Scientist: The target is a bacterial acylphosphatase: MKAVHLLVSGFVQGVGFRYFVVRKARGLGLVGFVRNNFKGDVEIAAEGDTGMLNQLIEEIKVGPISSDVRDVKVEWIEPEGLYDGFDVRF

The starting antibody Fv is: VH: EVQLVQSGAEVKKPGESLNISCKASGYVSRFSPTAWVRQLPGKGLEWMGIISHFYSGTRYSPSFQGQVTISADKSISTAYLQWRSLKASDSAVYYCARDRGGGSAFELWGRGTLVTVSS VL: QSVLTQPPSVSGAPGQRVTISCAGSSSNLGDFVGAYWYQQLPGTAPKLLIYGNNKRASGVPDRFSGSKSGTSASLAITGLQAEDEADYYCQSDDDSIPGYAVFGTGTKVTVL

Here is the predicted structure of the unmutated complex.
Amino acid sequence: MKAVHLLVSGFVQGVGFRYFVVRKARGLGLVGFVRNNFKGDVEIAAEGDTGMLNQLIEEIKVGPISSDVRDVKVEWIEPEGLYDGFDVRF
Amino acid sequence: EVQLVQSGAEVKKPGESLNISCKASGYVSRFSPTAWVRQLPGKGLEWMGIISHFYSGTRYSPSFQGQVTISADKSISTAYLQWRSLKASDSAVYYCARDRGGGSAFELWGRGTLVTVSS
Amino acid sequence: QSVLTQPPSVSGAPGQRVTISCAGSSSNLGDFVGAYWYQQLPGTAPKLLIYGNNKRASGVPDRFSGSKSGTSASLAITGLQAEDEADYYCQSDDDSIPGYAVFGTGTKVTVL
Repeated sequence: MKAVHLLVSGFVQGVGFRYFVVRKARGLGLVGFVRNNFKGDVEIAAEGDTGMLNQLIEEIKVGPISSDVRDVKVEWIEPEGLYDGFDVRF
Repeated sequence: EVQLVQSGAEVKKPGESLNISCKASGYVSRFSPTAWVRQLPGKGLEWMGIISHFYSGTRYSPSFQGQVTISADKSISTAYLQWRSLKASDSAVYYCARDRGGGSAFELWGRGTLVTVSS
Repeated sequence: QSVLTQPPSVSGAPGQRVTISCAGSSSNLGDFVGAYWYQQLPGTAPKLLIYGNNKRASGVPDRFSGSKSGTSASLAITGLQAEDEADYYCQSDDDSIPGYAVFGTGTKVTVL
């Protein structure tokens, strides 16, 4: 069990990015959240299998068709164990 | 069991300052923000703004930008809602809400702080 | 439009089904925005019922259900009970304004 915190920059808000992340993360059996921040980034915290987390990171680097992902800052963190699914948060 | 404990009811006069608080009684995700919600007498819920304890960043509803200050003290798990100069129209119940991190948005709510501003 | 419009009231007899609509726009209830529902009993704080359009919060009976279609969300209460008499609010974020959420106008449910 591992966790990551991701900050995604680029043209990433208002383009369905959060929905894209929810679908990918749930398909990988990951728990956590995705949200828009006020600086124009998409923020993700995800917990689960390290291999699945690495797959999520690669999917996020691509993003949905309407987005333009310029950078993904990855921080590996201690899991909190508080999540029971993967959802959009505030 | 986590609870949000809000400061007690306030009776104030127009022009006075006020700081009300919201403290988590147990562990909440370090990513969980605190939102403030106003409810005017007999009216619905109004989103005022939100503070990220992780980034110390705030976002206000356009209606409340410049009207209040939202802040937090991470060391004591407490968020604040502040007025420099109260108006009679600020009389309301103020709720804080947080996401505990269990997969729900705002599942934790304080019981509310009644603020009465009268001359 | 950063407004979520609900009917002011709905009513039903015990055991009936009632529904509450929540009408929004592409920016606050579009394809990529989740809907949330809260119950507020008289004199109490709101309580989360539904998140992510259709997921029940812990401890919420399965007679409460949510759905979303187009830019409209709906809360259904089946087997209506006297304790369901309360105010109900939908909520969403506004995808065009990060960190901004909006509540619906609220609906009073009356049990006849």

Where does it sit?

Colleague: Across strand residues H5, F33, R35 and E43, loop residues F38, E80 and R89, the terminal F90, and helix residues R18 and Y19. Target residues have no prefix, while H: and L: mark the antibody's heavy and light chains, each numbered sequentially. All structures and outcomes here are computed, and none is measured. The parent is the best design so far.

Scientist: Is binding preserved, improved or reduced by V to I at position H:28 with G to L at position H:101?

Colleague: Greatly reduced, in the prediction. In the parent, H:V28 only grazes L82, while H:G101 in CDR-H3 makes a backbone hydrogen bond with Y83. The mutant has no reliable pose. That loop may need glycine's small size or flexibility, though either mutation could be responsible.

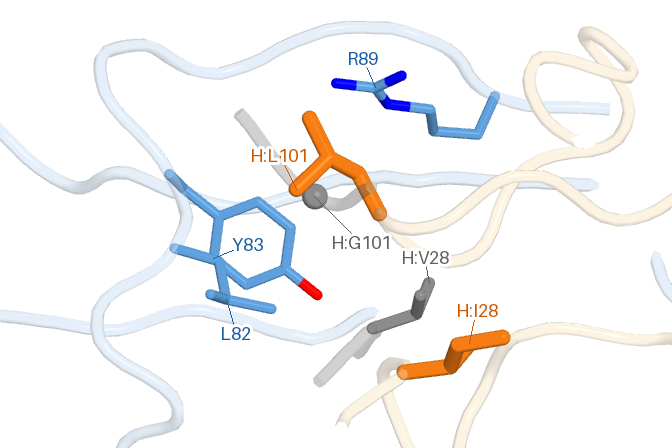
H:G101L and H:V28I near L82, Y83 and R89, with old side chains gray, new ones orange and target residues blue. The close-ups each come from a single predicted structure, whose polar contacts are dashed; the text goes by what most predictions agree on, which may be fewer bonds.

Scientist: Would R to N at position H:30 with G to A at position H:102 give a stronger or weaker binder?

Colleague: Weaker, as modelled. H:N30 keeps the backbone bond to E80. H:A102 rests against F33 instead of bonding to the L82 backbone, and H:R59 loses its bond to the F38 backbone. The new packing apparently doesn't compensate.

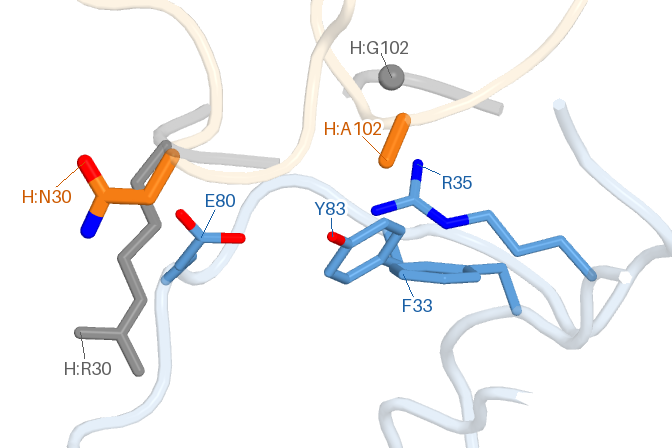
H:G102A and H:R30N near F33, R35, E80 and Y83, with the old binder laid onto the new pose.

Scientist: True or false: F to P at position H:31 with K to Y at position L:55 favors binding.

Colleague: False; it is predicted to disfavor binding heavily, and no dependable pose emerges. H:F31 in CDR-H1 lies against H5, F33, A45, I77 and E80, and its backbone bonds to R35. Proline removes both the aromatic ring and the backbone NH. Tyrosine also cannot make the salt bridge that L:K55 forms with D87.

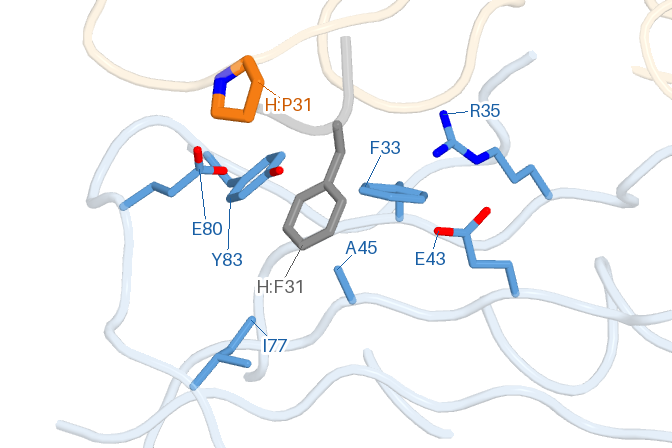
H:F31P near F33, R35, A45 and I77, with the mutant laid onto the parent's pose.

Scientist: What is the impact of F to H at position L:32 with D to L at position L:95?

Colleague: Negative, the prediction suggests. L:F32 leans on G16 and Y19, whereas histidine makes a backbone bond to R18. Leucine gives up the L:D95 salt bridge with R18 and just brushes N36, and L:A101 leaves F90. Losing aromatic packing and a charge pair together is a plausible cause.

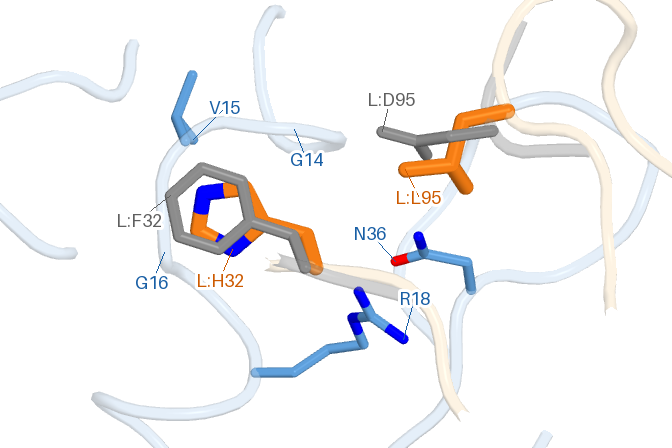
L:F32H and L:D95L near G16, R18 and N36, with the old binder laid onto the new pose.

Scientist: Does F to N at position H:31 with K to R at position L:55 lose or gain affinity?

Colleague: It loses predicted affinity. L:R55 behaves like lysine, pairing with D87 near the like-charged R26. H:N31 keeps F33 and R35 and adds a hydrogen bond to Y83, but no longer covers H5, A45, I77 or E80. H:Y55 also loses its bond to H5. I infer that a small amide suits this largely nonpolar patch poorly.

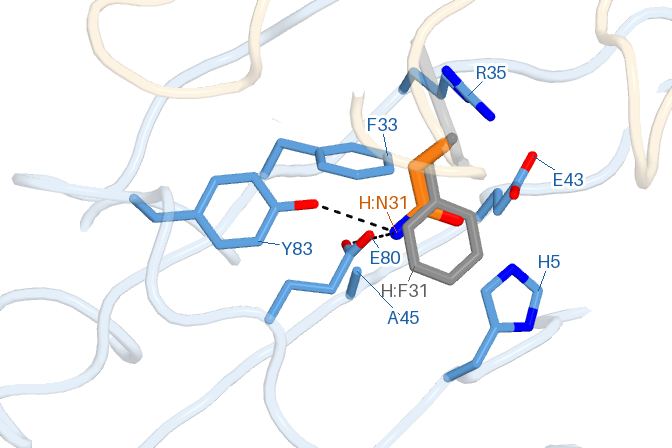
H:F31N near H5, F33, R35, A45 and Y83.

Scientist: Does S to P at position H:104 preserve, improve or reduce binding?

Colleague: Predicted binding is preserved. Both residues only skim R89. H:G103 gains a backbone bond to R89 and H:A105 meets F90, without a clear benefit, so the parent stays.

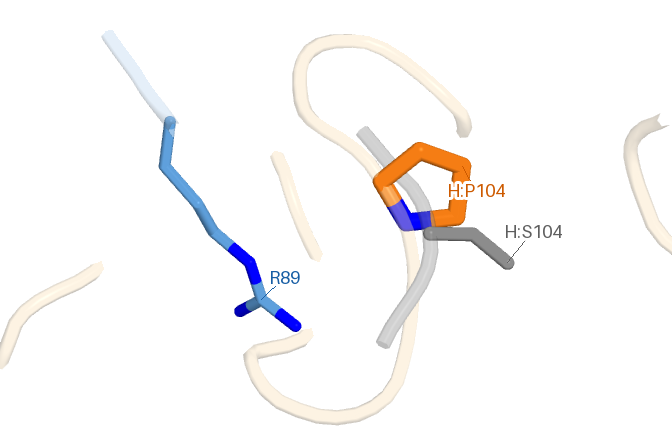
H:S104P beside R89.

Scientist: Stronger or weaker with F to Y at position H:54 and D to F at position L:93?

Colleague: Stronger, by prediction, and this becomes the parent. H:Y54 in CDR-H2 stays against H5, and its hydroxyl reaches E75. L:F93 in CDR-L3 gives up the aspartate's salt bridge with R18 but offers F90 an aromatic neighbor. H:Y27 gains packing against E80, while the contacts of H:R59 with the F38 backbone and H:F106 with F90 go, as does H:D99's packing on R89. Either mutation could supply the gain.

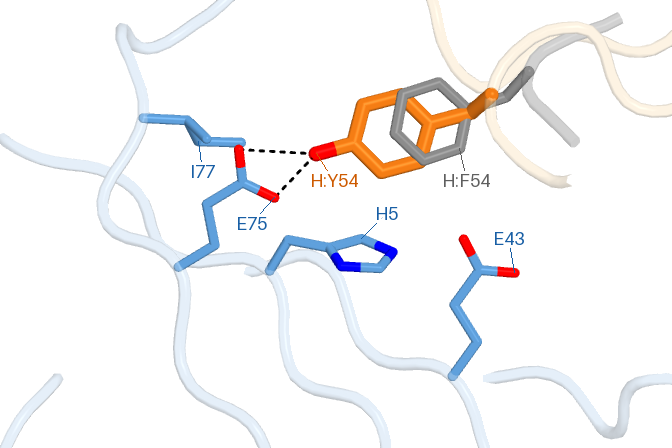
H:F54Y near H5, E43, E75 and I77.

Scientist: True or false: Y to E at position H:54 with T to L at position H:58 favors binding.

Colleague: False; modelled binding is essentially unaffected, and we keep the parent. H:E54 loses H5 and E75, and H:L58 grazes F38 just as threonine does. H:Y55 takes over the bond to E75, which may cushion the loss. So the ring at H:54 looks dispensable here.

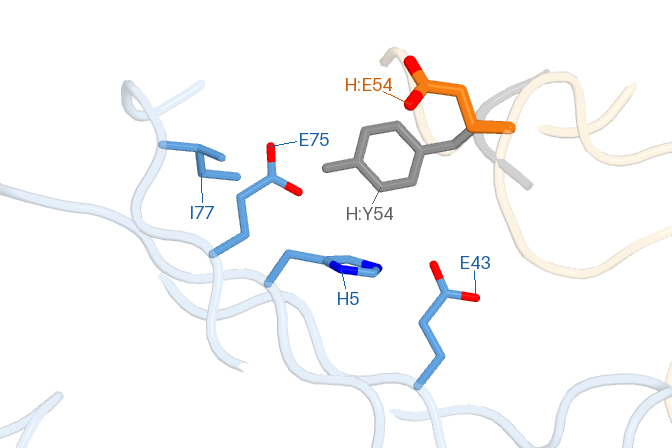
H:Y54E near H5, E43, E75 and I77.

Scientist: How would you describe the impact of P to Y at position H:33?

Colleague: Positive, according to the prediction, so we carry it forward. Proline at this CDR-H1 position hardly reaches R35. Tyrosine hydrogen-bonds to R35 and packs against it, F38 and F90, while L:V33 also settles against F90. This mutation stands alone, so it earns the credit. A ring with a polar tip probably suits a spot bordered by an arginine and phenylalanines.

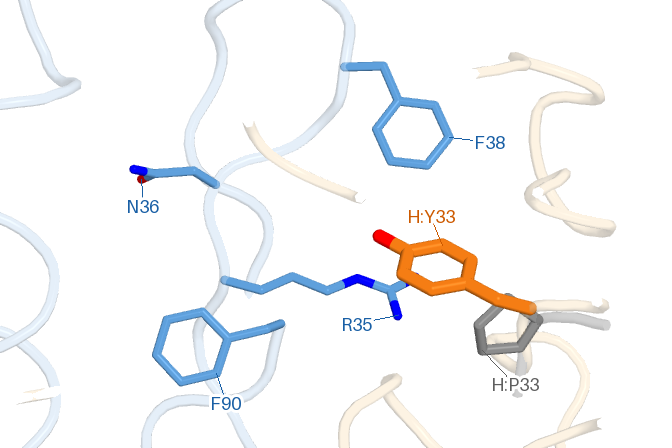
H:P33Y among R35, N36, F38 and F90.

Scientist: Is affinity lost or gained with S to P at position H:104 and D to I at position L:95?

Colleague: Predicted affinity falls sharply, with no trustworthy pose. Isoleucine cannot pair with R18, echoing the leucine mutant. Proline alone was tolerated earlier, which points toward L:95. But in this parent H:S104 bonds to the F90 backbone, so replacing it may now cost something too.

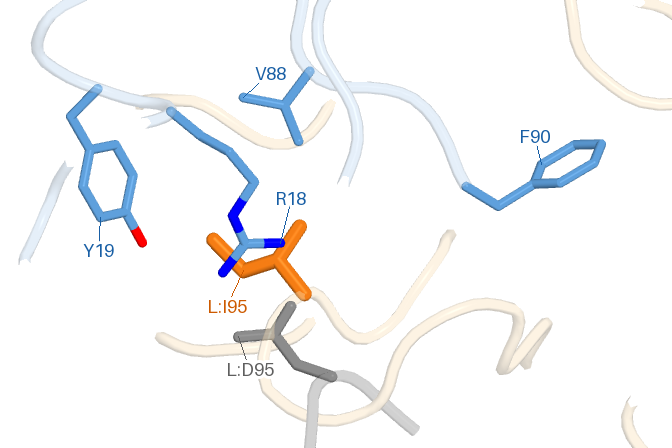
L:D95I near R18, Y19, V88 and F90.

Scientist: Is binding preserved, improved or reduced by R to Y at position H:59 with F to R at position L:93?

Colleague: Greatly reduced, as computed. H:Y59 packs against F38, which arginine only brushes, and L:R93 still touches F90. L:P98 gains F38, and H:G102 bonds to the F90 backbone. However, H:Y33 loses its R35 bond and F38 packing, and H:I50 loses F38 too. The new tyrosine may displace better partners, or arginine may be unwelcome near R18.

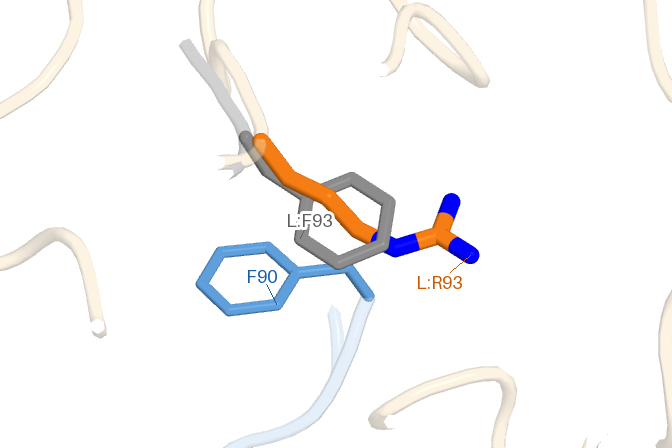
L:F93R beside F90.

Scientist: Would Y to D at position H:55 with S to R at position L:96 bind more strongly or more weakly?

Colleague: More strongly, the prediction says, making it the new parent. H:D55 gives up tyrosine's packing and hydrogen bond with H5 and makes a backbone bond to K39, though its charge lies near E43. H:Y54 picks up the bond to H5, and L:P98 gains F38. Neither serine nor arginine at L:96 holds a steady contact. The rearrangement may help, but the contacts don't clearly explain the gain.

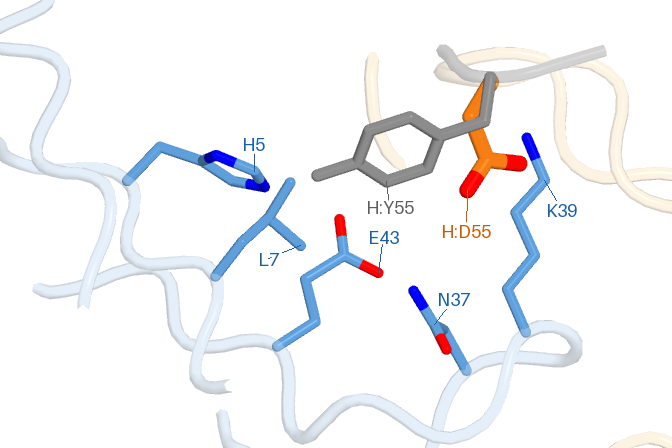
H:Y55D near H5, N37, K39 and E43.

Scientist: True or false: G to S at position H:57 with G to T at position H:102 favors binding.

Colleague: False; expected binding is about the same, and the parent stands. H:S57 sits closer against F38, while H:T102 loses glycine's backbone bond to R35. H:D55 swaps its backbone bond to K39 for a salt bridge, and H:D99 pairs with R89, but H:S104 and L:V33 let go of F90. These changes seem to cancel, and H:102 evidently need not be glycine.

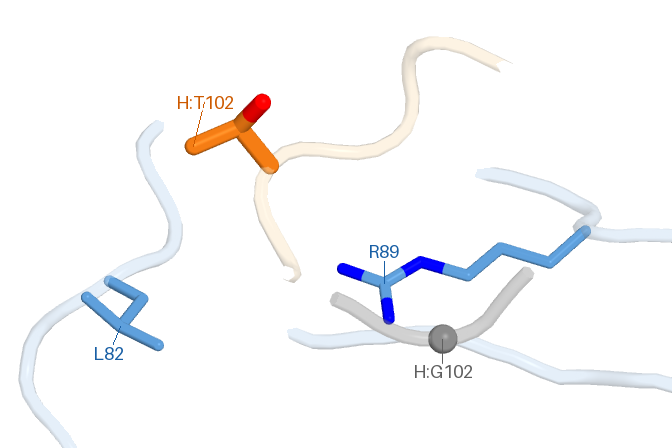
H:G102T near L82 and R89, with the old binder laid onto the new pose.

Scientist: What is the impact of G to N at position H:101 with S to L at position H:104?

Colleague: Strongly negative, in the model. H:N101 keeps the backbone bond to R89. H:L104 packs against F90 instead of bonding to its backbone, while L:V33 and L:F93 both lose F90 and H:R30 loses a salt bridge with E75. Leucine may crowd out the light chain, though this is also another steep drop with H:G101 replaced.

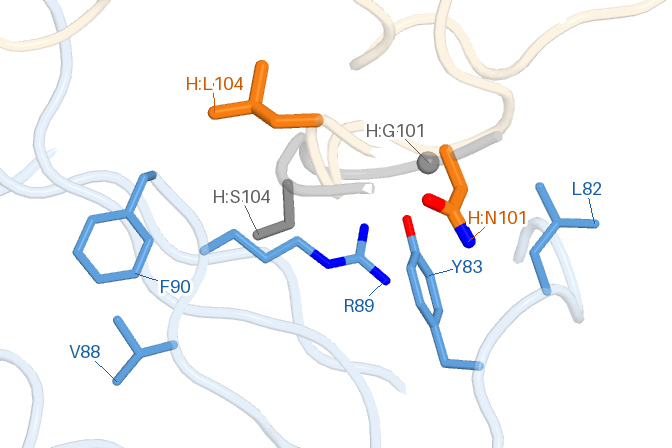
H:G101N and H:S104L near L82, Y83, R89 and F90.

Scientist: Does Y to W at position H:27 lose or gain affinity?

Colleague: Neither, as predicted, so tyrosine stays. Tryptophan trades the hydrogen bond to E80 for packing against E80 and L82, and L:V33 slips off F90. This spot appears to accept either ring.

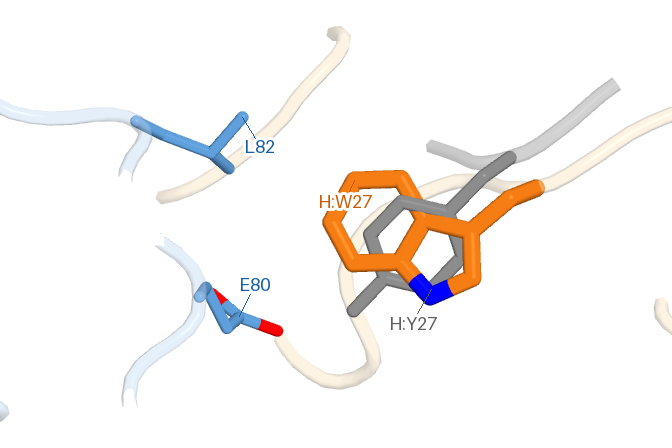
H:Y27W near E80 and L82.

Scientist: Do F to W at position H:31 and I to L at position H:50 preserve, improve or reduce binding?

Colleague: They reduce predicted binding. H:L50 touches F38 as isoleucine does, and H:W31 keeps phenylalanine's contacts except E80. But H:Y54 loses its bonds to H5 and E75, and H:D55 its bond to K39. New contacts with F90, R89 and N37 don't make up the difference. The larger ring may nudge CDR-H2 away, though leucine could contribute.

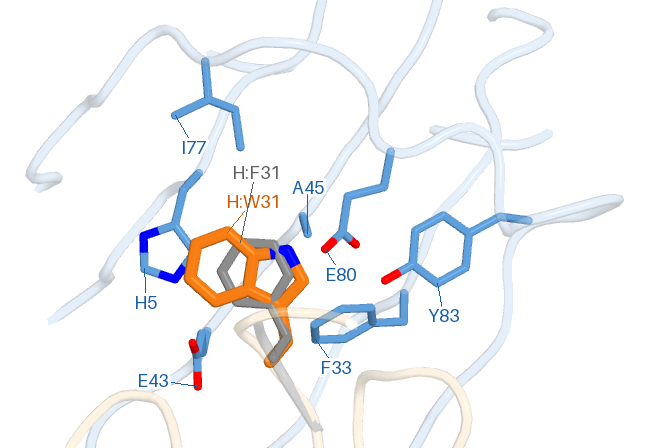
H:F31W near H5, F33, A45, I77 and E80.

Scientist: Stronger or weaker with P to S at position L:98?

Colleague: Weaker, by prediction. Serine keeps proline's contacts with N36 and F38 and adds a bond to the N37 backbone. H:G103 and L:G99 gain backbone bonds to R89 and F90, while L:V33 loses F90. The contacts don't account for the decline; perhaps proline's rigidity holds CDR-L3 in shape.

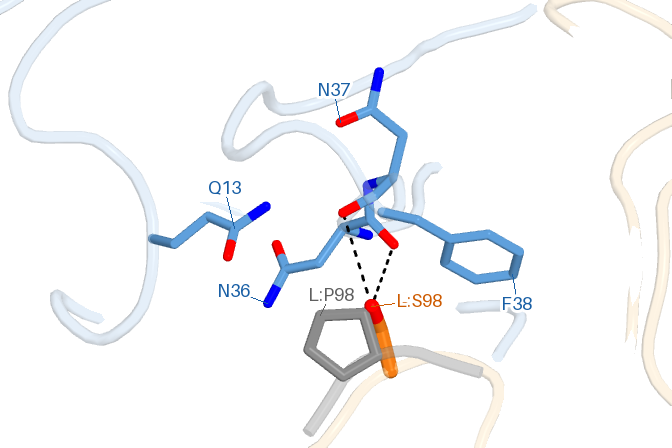
L:P98S near Q13, N36, N37 and F38.

Scientist: Which design is best overall?

Colleague: The current parent, carrying H:P33Y, H:F54Y, H:Y55D, L:D93F and L:S96R. Its modelled interface is confident, and it is predicted to bind far better than the starting antibody: VH: EVQLVQSGAEVKKPGESLNISCKASGYVSRFSYTAWVRQLPGKGLEWMGIISHYDSGTRYSPSFQGQVTISADKSISTAYLQWRSLKASDSAVYYCARDRGGGSAFELWGRGTLVTVSS VL: QSVLTQPPSVSGAPGQRVTISCAGSSSNLGDFVGAYWYQQLPGTAPKLLIYGNNKRASGVPDRFSGSKSGTSASLAITGLQAEDEADYYCQSFDDRIPGYAVFGTGTKVTVL

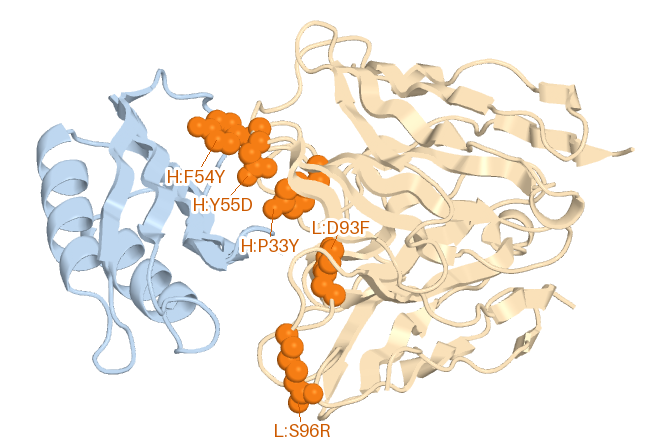
The final complex, with the target pale blue, the binder pale orange and side chains that differ from the start as orange spheres.

Scientist: So what does this target want from a binder?

Colleague: The predictions favor an aromatic core: phenylalanine at H:31 over H5, F33, A45 and I77, tyrosine at H:33 between R35, F38 and F90, and phenylalanine at L:93 against F90. Around it, they favor an acid at L:95 for R18, proline at L:98 against N36 and F38, and small residues at H:101 and H:104, where CDR-H3 bonds to R89 and F90. Only H:33 and L:98 have their preferences isolated by single mutations; the rest are inferred from pairs. H:27, H:54 and H:102 look more forgiving.

The predictions argue against shrinking or enlarging H:F31, putting nonpolar residues at L:95, and adding bulk that displaces existing partners of F38 or F90. Extra hydrogen bonds alone don't ensure better predicted binding.